Engineering a nanobody against a Carnobacterium glyoxalase family protein

The target was a glyoxalase family protein from an unclassified Carnobacterium. Its binding site spanned several strands, a loop and a neighbouring helix, and the binder was a nanobody (VHH) of 118 residues.

Target sequence: MKNTINIGLYVENVEENASFWKQYLKAKEIERIELGNFVAITLEVSPYCHFQLLDIDFIREQSPEVADNKPSILIHTPIFAEIHDQLEKDHYYTGEYVYQGDFRTFNFKDNAGDYYAVREMN

Starting nanobody: QLQLVESGGGLVQAGGSLRLSCTASGSALIMGWFRQGPGKEREFVASIRVKSGTTYYADSVKGRFTISRDNAKNTLYLQMNSLKSEDTAVYYCAAFKFNPSGWLSLHWGKGTRVTVSS

Predicted complex (target, then binder):
């Protein structure tokens, strides 16, 4: 049995953040729950890794002690340069390449202003 | 762990009223009602944010259904007025609980049947 990791991301606009991940990371929406004005979207970002996007205002109301938690995520991907170029073209914050041995990394901010790192897959 | 127990379903004539109840064994972020009619997919009916009391309704039930909650009894209600044959369905209580470990858990009751006769 292979483990699956579900990472909670708390954002102001769940729909817009989901669109960001679909566009730049080719994430696939695999579940959507709507309950009035509450929306939760689950994205498959790799076969065993999901992002669960939740509205941060609901989290602040119910569980304020965790609402500001930001996971530190490094994404290994074969589409490294494509991500960098598309984000830069669309005017998202995109850091300079940093070499770590034989591979490159860069940081970026998503549309919610949260930092992520990308590593070239070799 | 979170248990939801519905009651109040039954047979009622069109134009009549019925009140559904759902007792929860613990706290939730949002509670609500869904329903599944014959040959149809489960659909949203109404929801209430537990702390604020803010409510939301599907267009098909606005003005006829009222969701409410008794915080002391940890009980969710759905008052259904002016019932129509298209309201015939199994009604499910739902609760979304946020776990402090950063994930959402969705809990469902077993459902209660509502049949509206003409």
């Amino acid at each position: 049995m292979k483990n699956t990791i579900n990472i909670g991301l708390y954002v102001e606009n769940v729909e817009e953040n989901a669109s960001f991940w679909k566009q730049y990371l080719k994430a696939k929406e695999i579940e959507r729950i709507e309950l009035g004005n509450f929306v939760a979207i689950t994205l498959e970002v790799s076969p065993y890794c999901h992002f669960q996007l939740l509205d941060i205002d609901f989290i602040r109301e119910q569980s304020p002690e965790v609402a500001d938690n930001k996971p530190s995520i490094l994404i290994h991907t074969p589409i490294f340069a494509e991500i960098h170029d598309q984000l830069e073209k669309d005017h998202y914050y995109t850091g300079e390449y940093v070499y770590q041995g034989d591979f490159r990394t860069f940081n970026f901010k998503d549309n919610a202003g949260d930092y992520y790192a990308v590593r070239e897959m070799n | 762990q979170l248990q939801l127990v519905e009651s109040g379903g039954g047979l009622v004539q069109a134009g009549g009223s019925l009140r559904l109840s759902c007792t929860a064994s613990g706290s939730a972020l949002i509670m609500g009602w869904f329903r599944q009619g014959p040959g149809k997919e489960r659909e949203f009916v109404a929801s209430i944010r537990v702390k604020s009391g803010t409510t939301y309704y599907a267009d098909s039930v606005k003005g006829r259904f009222t969701i409410s909650r008794d915080n002391a009894k940890n009980t969710l209600y759905l008052q259904m007025n002016s019932l129509k044959s298209e309201d015939t369905a199994v009604y499910y209580c739902a609760a979304f609980k946020f776990n402090p470990s950063g994930w959402l858990s969705l809990h469902w009751g077993k459902g209660t049947r509502v049949t509206v006769s003409s």

Residues are numbered sequentially along each chain, not by an antibody scheme. Every structure and effect described here was computed rather than measured.

The target's strands offered the hydrophobic side chains I33, L35, F38 and L54, its loop G36 and N37, and its helix F58, I59, E61 and Q62. In the starting complex, binder I30 lay against target L35, F38 and F58, while binder F34, F44, S47 and F96 also gathered around L35. Binder L29, R49, K51 and F98 met the helix, where R49 formed a salt bridge with target E61.

1. The edit S52H was predicted to leave binding about the same. Binder S52 had only grazed target E61, whereas the longer histidine rested against it and formed a hydrogen bond. A polar contact must compete with water, which may explain why this one brought no clear gain. The starting design remained the best so far.

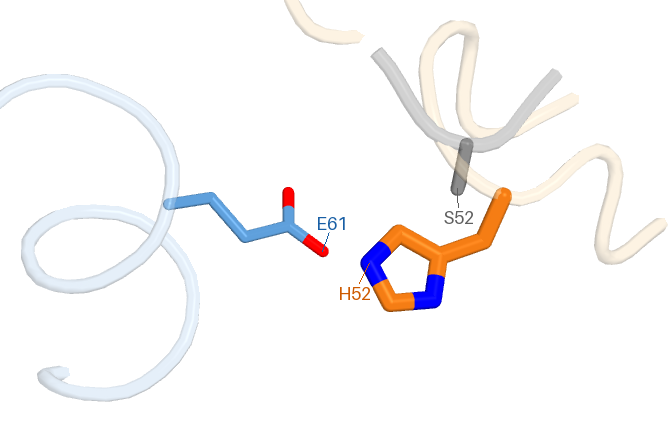
S52H beside target E61, with the old side chain in gray, the new one in orange and the target in blue, as in all the close-ups. Each close-up shows one of several predicted models, with close polar atoms joined by dashes; some don't hold up in repeat predictions, and the text doesn't count them.

2. P100E was predicted to strengthen binding. Binder P100 had brushed target V66, and the glutamate found no lasting partner, but the pose shifted. Binder W103 gained contact with target T42 and binder L106 with target L35, while binder F98 left target I59 and binder L104 left target F38. Proline restricts the backbone, so its removal may have let this long binding loop settle differently. The mutant became the best design so far.

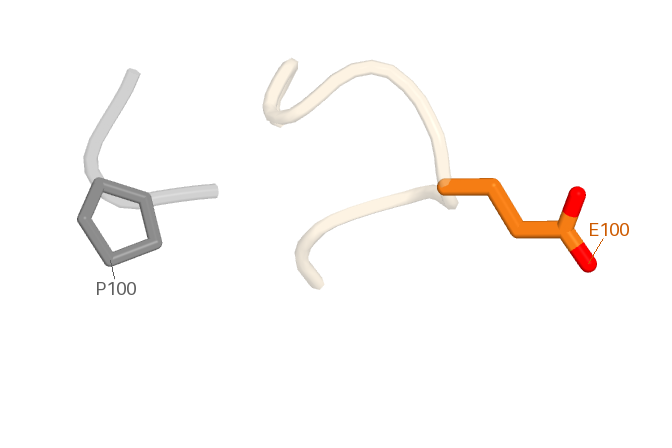
P100E, with the old binder laid onto the new pose and no target residue near enough to draw.

3. For I30L+Y56F, the prediction was weaker binding. Leucine at binder position 30 still met target L35, F38 and F58. Phenylalanine at 56, lacking the tyrosine hydroxyl, kept target N37 and added G36. Elsewhere, binder F96 lost target L35, suggesting disturbed hydrophobic packing, although this mutant could not show which edit was responsible. Neither was kept.

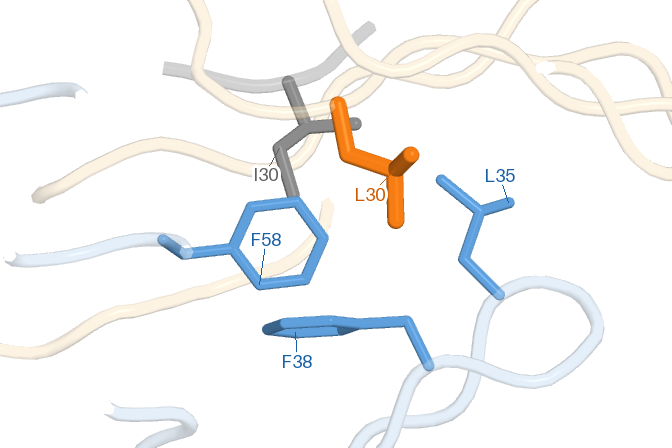
I30L with target L35, F38 and F58.

4. L29T was predicted to weaken binding and was set aside. Threonine retained the leucine's contact with target F58 and added Q62, and binder F98 gained target L54, F58 and I59. However, binder W103 left target T42, and the backbone of binder L104 lost its hydrogen bond to target Q52. Those losses, or a hydroxyl placed near an aromatic ring, may have outweighed the new contacts.

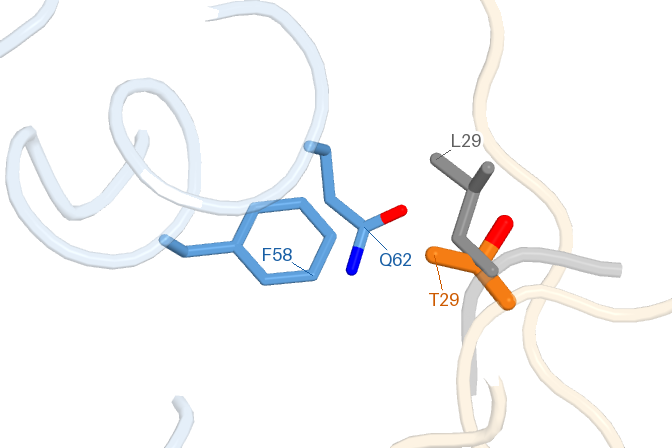
L29T with target F58 and Q62.

5. R49T weakened the predicted binding. Binder R49 had lain against target F58 while pairing its charge with target E61. The much shorter threonine only skimmed target F58 and Q62, and a new hydrogen bond from the backbone of binder K51 to Q62 did not compensate. A small side chain probably left the space beside the helix poorly filled. Arginine was retained.

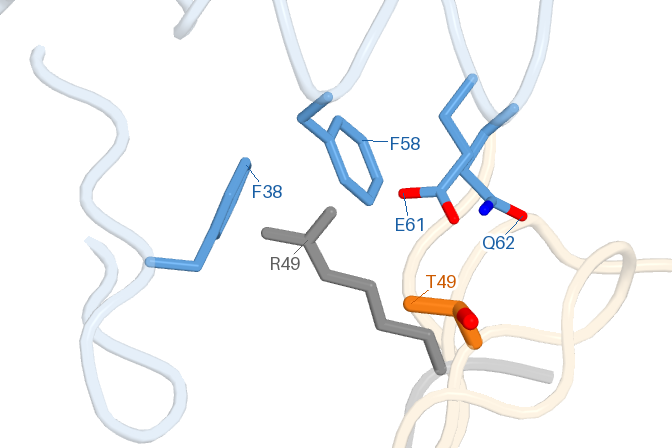
R49T with target F38, F58, E61 and Q62.

6. With S105N, binding was predicted to weaken. Binder S105 had lightly touched target E31 and I33, but asparagine held no steady contact, and the adjacent binder L106 came away from target L35. The larger amide may have displaced this stretch of loop, costing a neighbour its hydrophobic contact. The edit was dropped.

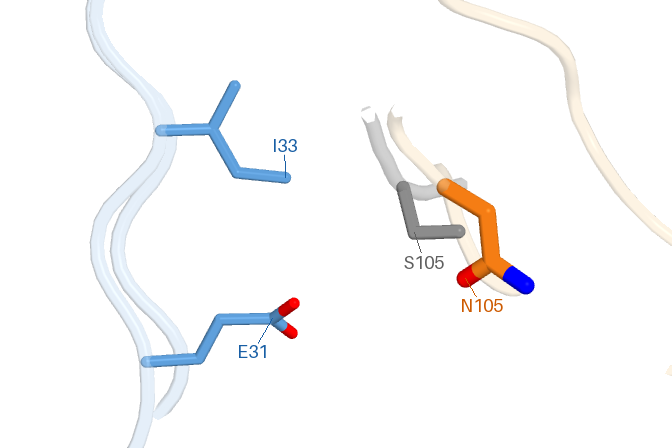
S105N with target E31 and I33.

7. I30L alone was predicted to weaken binding greatly and was discarded. Leucine kept target L35 and F38 but lost F58, and binder L106 lost target L35. Isoleucine and leucine are equal in size but branch at different carbons, so the site appeared sensitive to shape. The milder loss in mutant 3 suggested that Y56F had partly offset this edit.

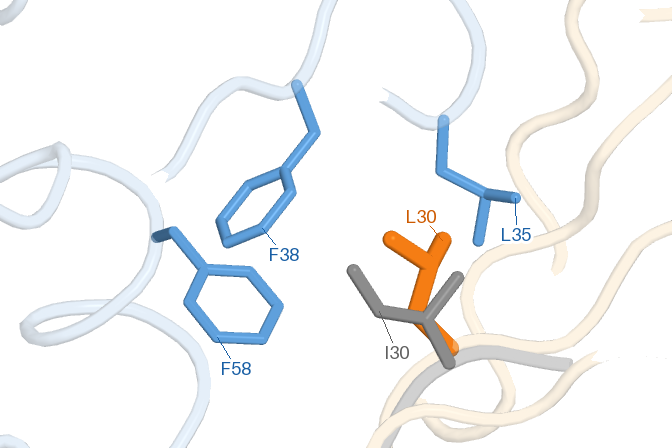
I30L among target L35, F38 and F58.

8. The pair I30L+K51H was predicted to weaken binding sharply. Binder L30 touched target L35, F38 and F58, as isoleucine had, and histidine at 51 settled against target E61, where lysine had only brushed E61 and Q62. Binder L106 again lost target L35. The result resembled that of I30L alone, so the histidine offered no evident rescue, and neither edit was carried forward.

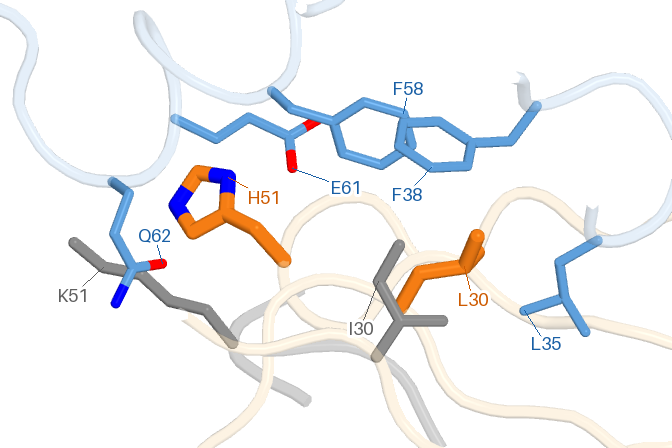
I30L+K51H with target L35, F38, F58, E61 and Q62.

9. Much weaker binding was predicted for R49L+W103Q. Binder R49 had engaged target F58 and E61, and binder W103 had rested on target N6, T42 and H50. The mutant could not be placed reliably on the target, so its new contacts were unknown. With two large side chains replaced at once, this result alone could not assign the loss to either. The pair was rejected.

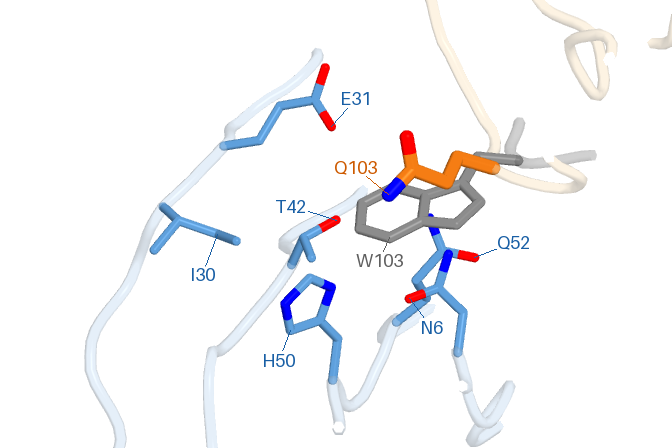
W103Q with target N6, I30, E31, T42, H50 and Q52.

10. Y56R was predicted to weaken binding severely. Binder Y56 had leaned on N37 in the target's loop, and the mutant gave no dependable binding geometry. A flat aromatic ring may suit that loop better than a flexible, positively charged chain, but there were no new contacts with which to test the idea. Tyrosine stayed.

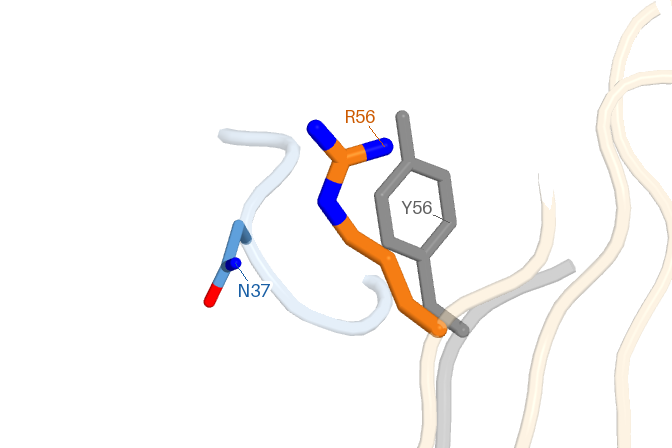
Y56R with target N37.

11. I30H+T54N caused a large fall in predicted binding and was not kept. Binder I30 had sat among target L35, F38 and F58, whereas binder T54 had no lasting partner. The mutant's placement was uncertain. A polar histidine in that hydrophobic cluster seemed the likelier cause, although neither edit was tested alone.

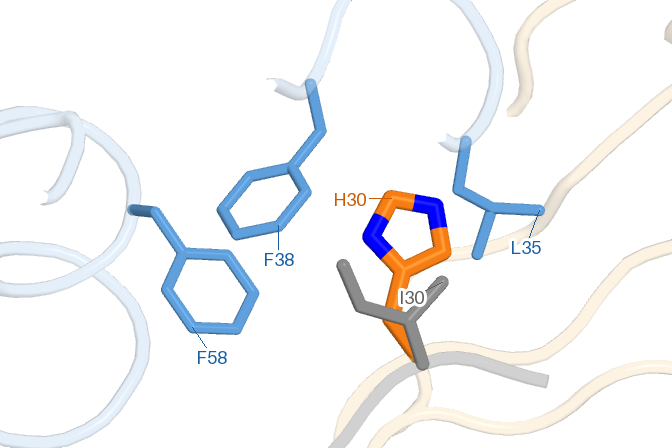
I30H with target L35, F38 and F58.

12. Together, R49I+F96E were predicted to weaken binding greatly. The edits removed the arginine that met target F58 and E61 and the ring that covered target I33, L35, F38 and F58, and no trustworthy pose remained. Burying a carboxylate against such nonpolar residues is usually costly, but that effect could not be separated from the shortening of binder position 49. Both edits were dropped.

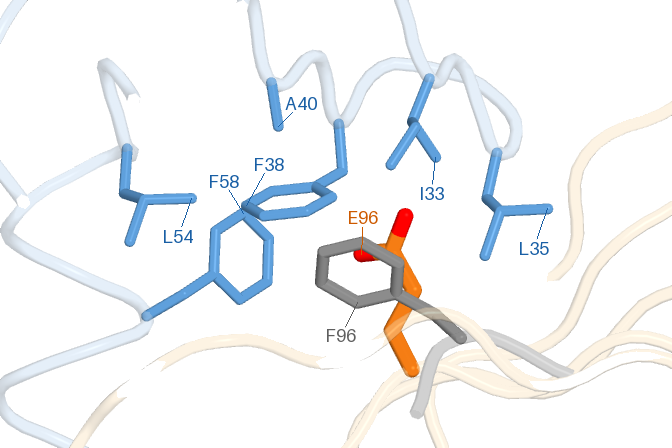
F96E with target I33, L35, F38, A40, L54 and F58.

13. For S47V+R49M, predicted binding was far weaker. Binder S47 had lain just within reach of target L35, and binder R49 against target F58 and E61. The new side chains could not be located with confidence. Valine may have crowded its surroundings, or methionine may have replaced arginine poorly, but the contacts could not decide between these. The pair was set aside.

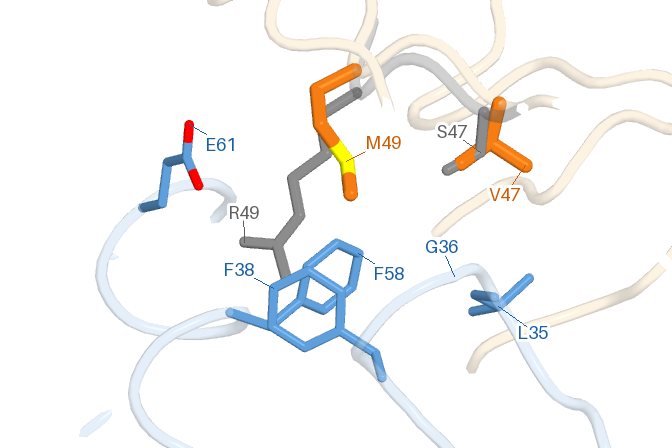
S47V+R49M with target L35, G36, F38, F58 and E61.

14. T54S made little difference to predicted binding. Neither threonine nor serine held a steady contact with the target, although nearby binder Y56 gained target G36. Removing a methyl group outside the contact surface apparently mattered little. The best design so far still carried P100E alone.

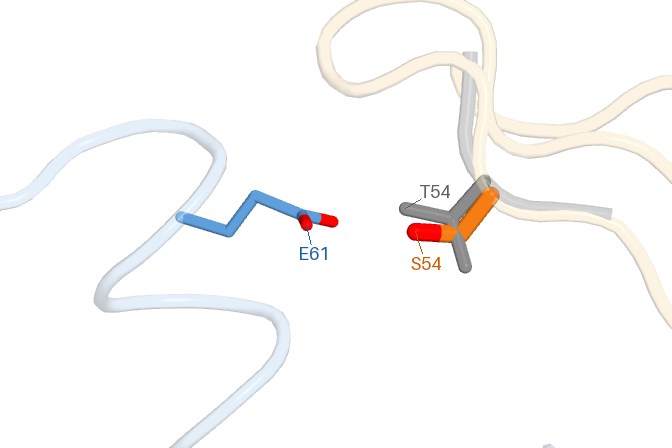
T54S with target E61.

15. W103Q alone was predicted to strengthen binding. Tryptophan had rested on target N6, T42 and H50, whereas glutamine lay against target E31. The backbone of binder L104 switched its hydrogen bond from target Q52 to E31, and that of binder G102 took up Q52. Binder F98 gained target L54, while binder F96 lost target L35. The smaller, polar residue may have allowed better backbone pairing. This result also pointed to R49L, alone or in combination, as the liability in mutant 9. W103Q joined P100E in the best design so far.

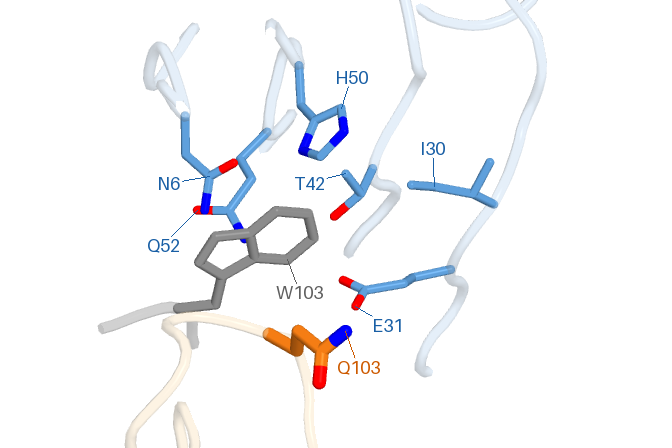
W103Q beside target N6, I30, E31, T42, H50 and Q52.

16. Stronger binding was predicted for L29A+F96L. Alanine at binder position 29 kept target F58 and added Q62, while leucine at 96 kept target F38 but gave up I33. Binder F98 gained target F58, I59 and Q62. In exchange, binder F44 lost target L35, and binder K51 lost both its contact with target Q62 and its hydrogen bond to that residue's backbone. Trimming two nonpolar side chains may have let binder F98 settle against the helix, though neither edit could be credited separately. Both were carried forward.

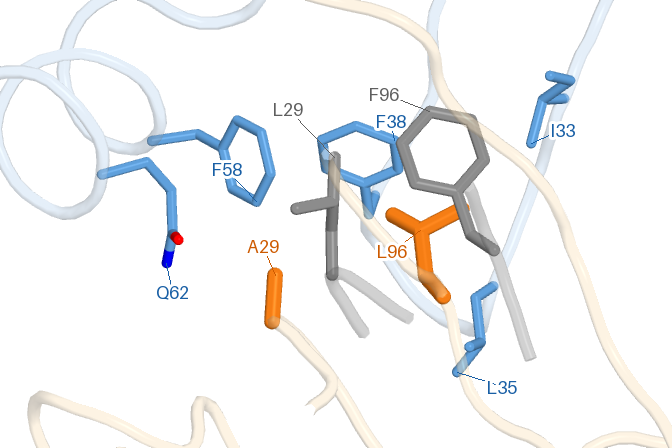
L29A+F96L with target I33, L35, F38, F58 and Q62.

17. G102L left predicted binding essentially unchanged. Binder G102 had only a glancing contact with target Q52 in the best design so far, and leucine formed a hydrogen bond to it through the backbone. Since that bond did not use the side chain, the added bulk seemed tolerated but unproductive. Glycine was retained.

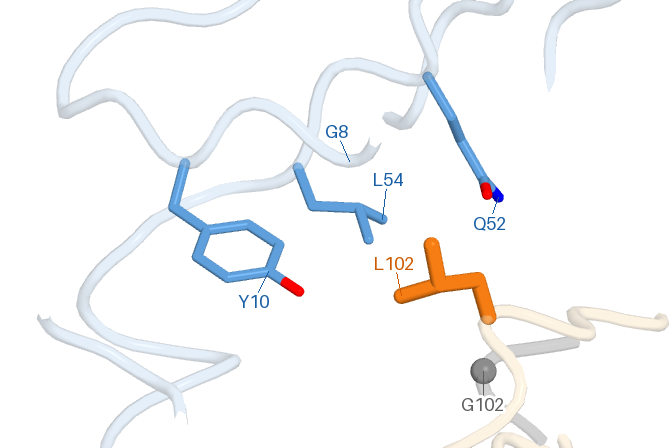
G102L with target G8, Y10, Q52 and L54.

18. G32Y was predicted to weaken binding. Binder G32 had scarcely reached target L35, whereas tyrosine pressed against it and hydrogen bonded to its backbone. The backbone of binder S52 also gained a bond to target E61, but binder I30 lost target L35. The large ring probably won its contacts by displacing a better fitting neighbour. The edit was not kept.

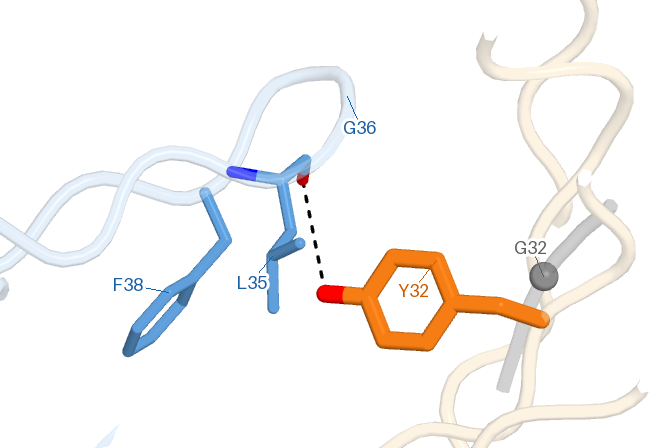
G32Y with target L35, G36 and F38.

19. With R49Y, binding was predicted to stay about level. Arginine's close contacts with target F58 and E61, including the salt bridge, gave way to light contacts with target F38, F58 and E61, while the backbone of binder S52 gained a hydrogen bond to E61. The salt bridge thus appeared dispensable in this background, perhaps because the bulky ring and the new bond made up for it. Arginine remained in place.

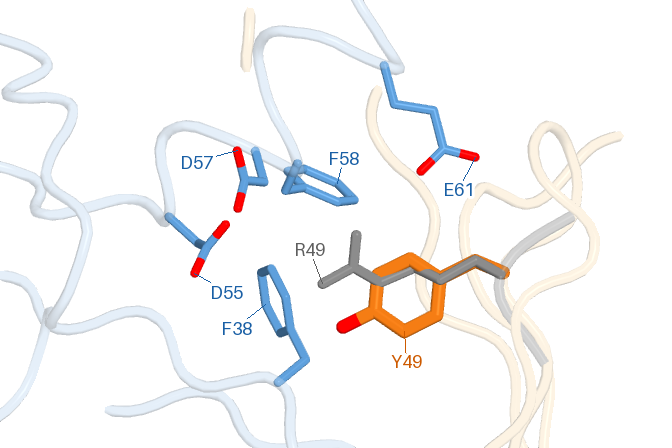
R49Y with target F38, D55, D57, F58 and E61.

The best design overall was mutant 16, which carried L29A+F96L+P100E+W103Q. It was predicted to bind far more strongly than the starting nanobody, and its interface was modelled with confidence.

Final nanobody: QLQLVESGGGLVQAGGSLRLSCTASGSAAIMGWFRQGPGKEREFVASIRVKSGTTYYADSVKGRFTISRDNAKNTLYLQMNSLKSEDTAVYYCAALKFNESGQLSLHWGKGTRVTVSS

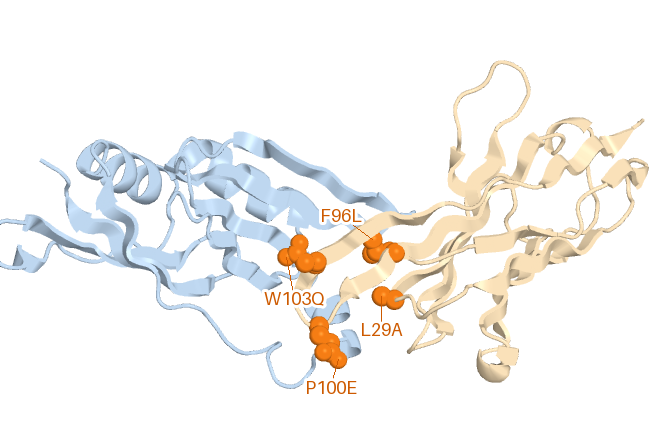
The whole final complex, with the target in pale blue, the binder in pale orange and the side chains that differ from the start as orange spheres.

The predictions favored a binder that fitted nonpolar side chains closely around target L35, F38 and F58. Binder I30 spanned this cluster, supported by F34 and L106 on target L35, L96 on target F38, and L104 on target I33, F38, L54 and F58. Binder A29, R49, S52 and F98 held the target's helix, and binder Y56 met its loop. The preferred side chains on the binder were isoleucine at 30, an aromatic ring at 56, a large residue such as arginine or tyrosine at 49, and alanine at 29 paired with leucine at 96. In the long binding loop, glutamate was favored over proline at 100 and glutamine over tryptophan at 103, apparently for their effects on neighbouring residues.

The predictions disfavored threonine at binder positions 29 and 49, leucine at 30, tyrosine at 32, arginine at 56 and asparagine at 105, along with the pairs that put a polar residue at 30 or 96, or leucine, isoleucine or methionine at 49. An extra hydrogen bond at 52 or 102 brought no clear gain. What this target rewarded in the predictions was an undisturbed hydrophobic centre, with a loop able to settle closely beside it.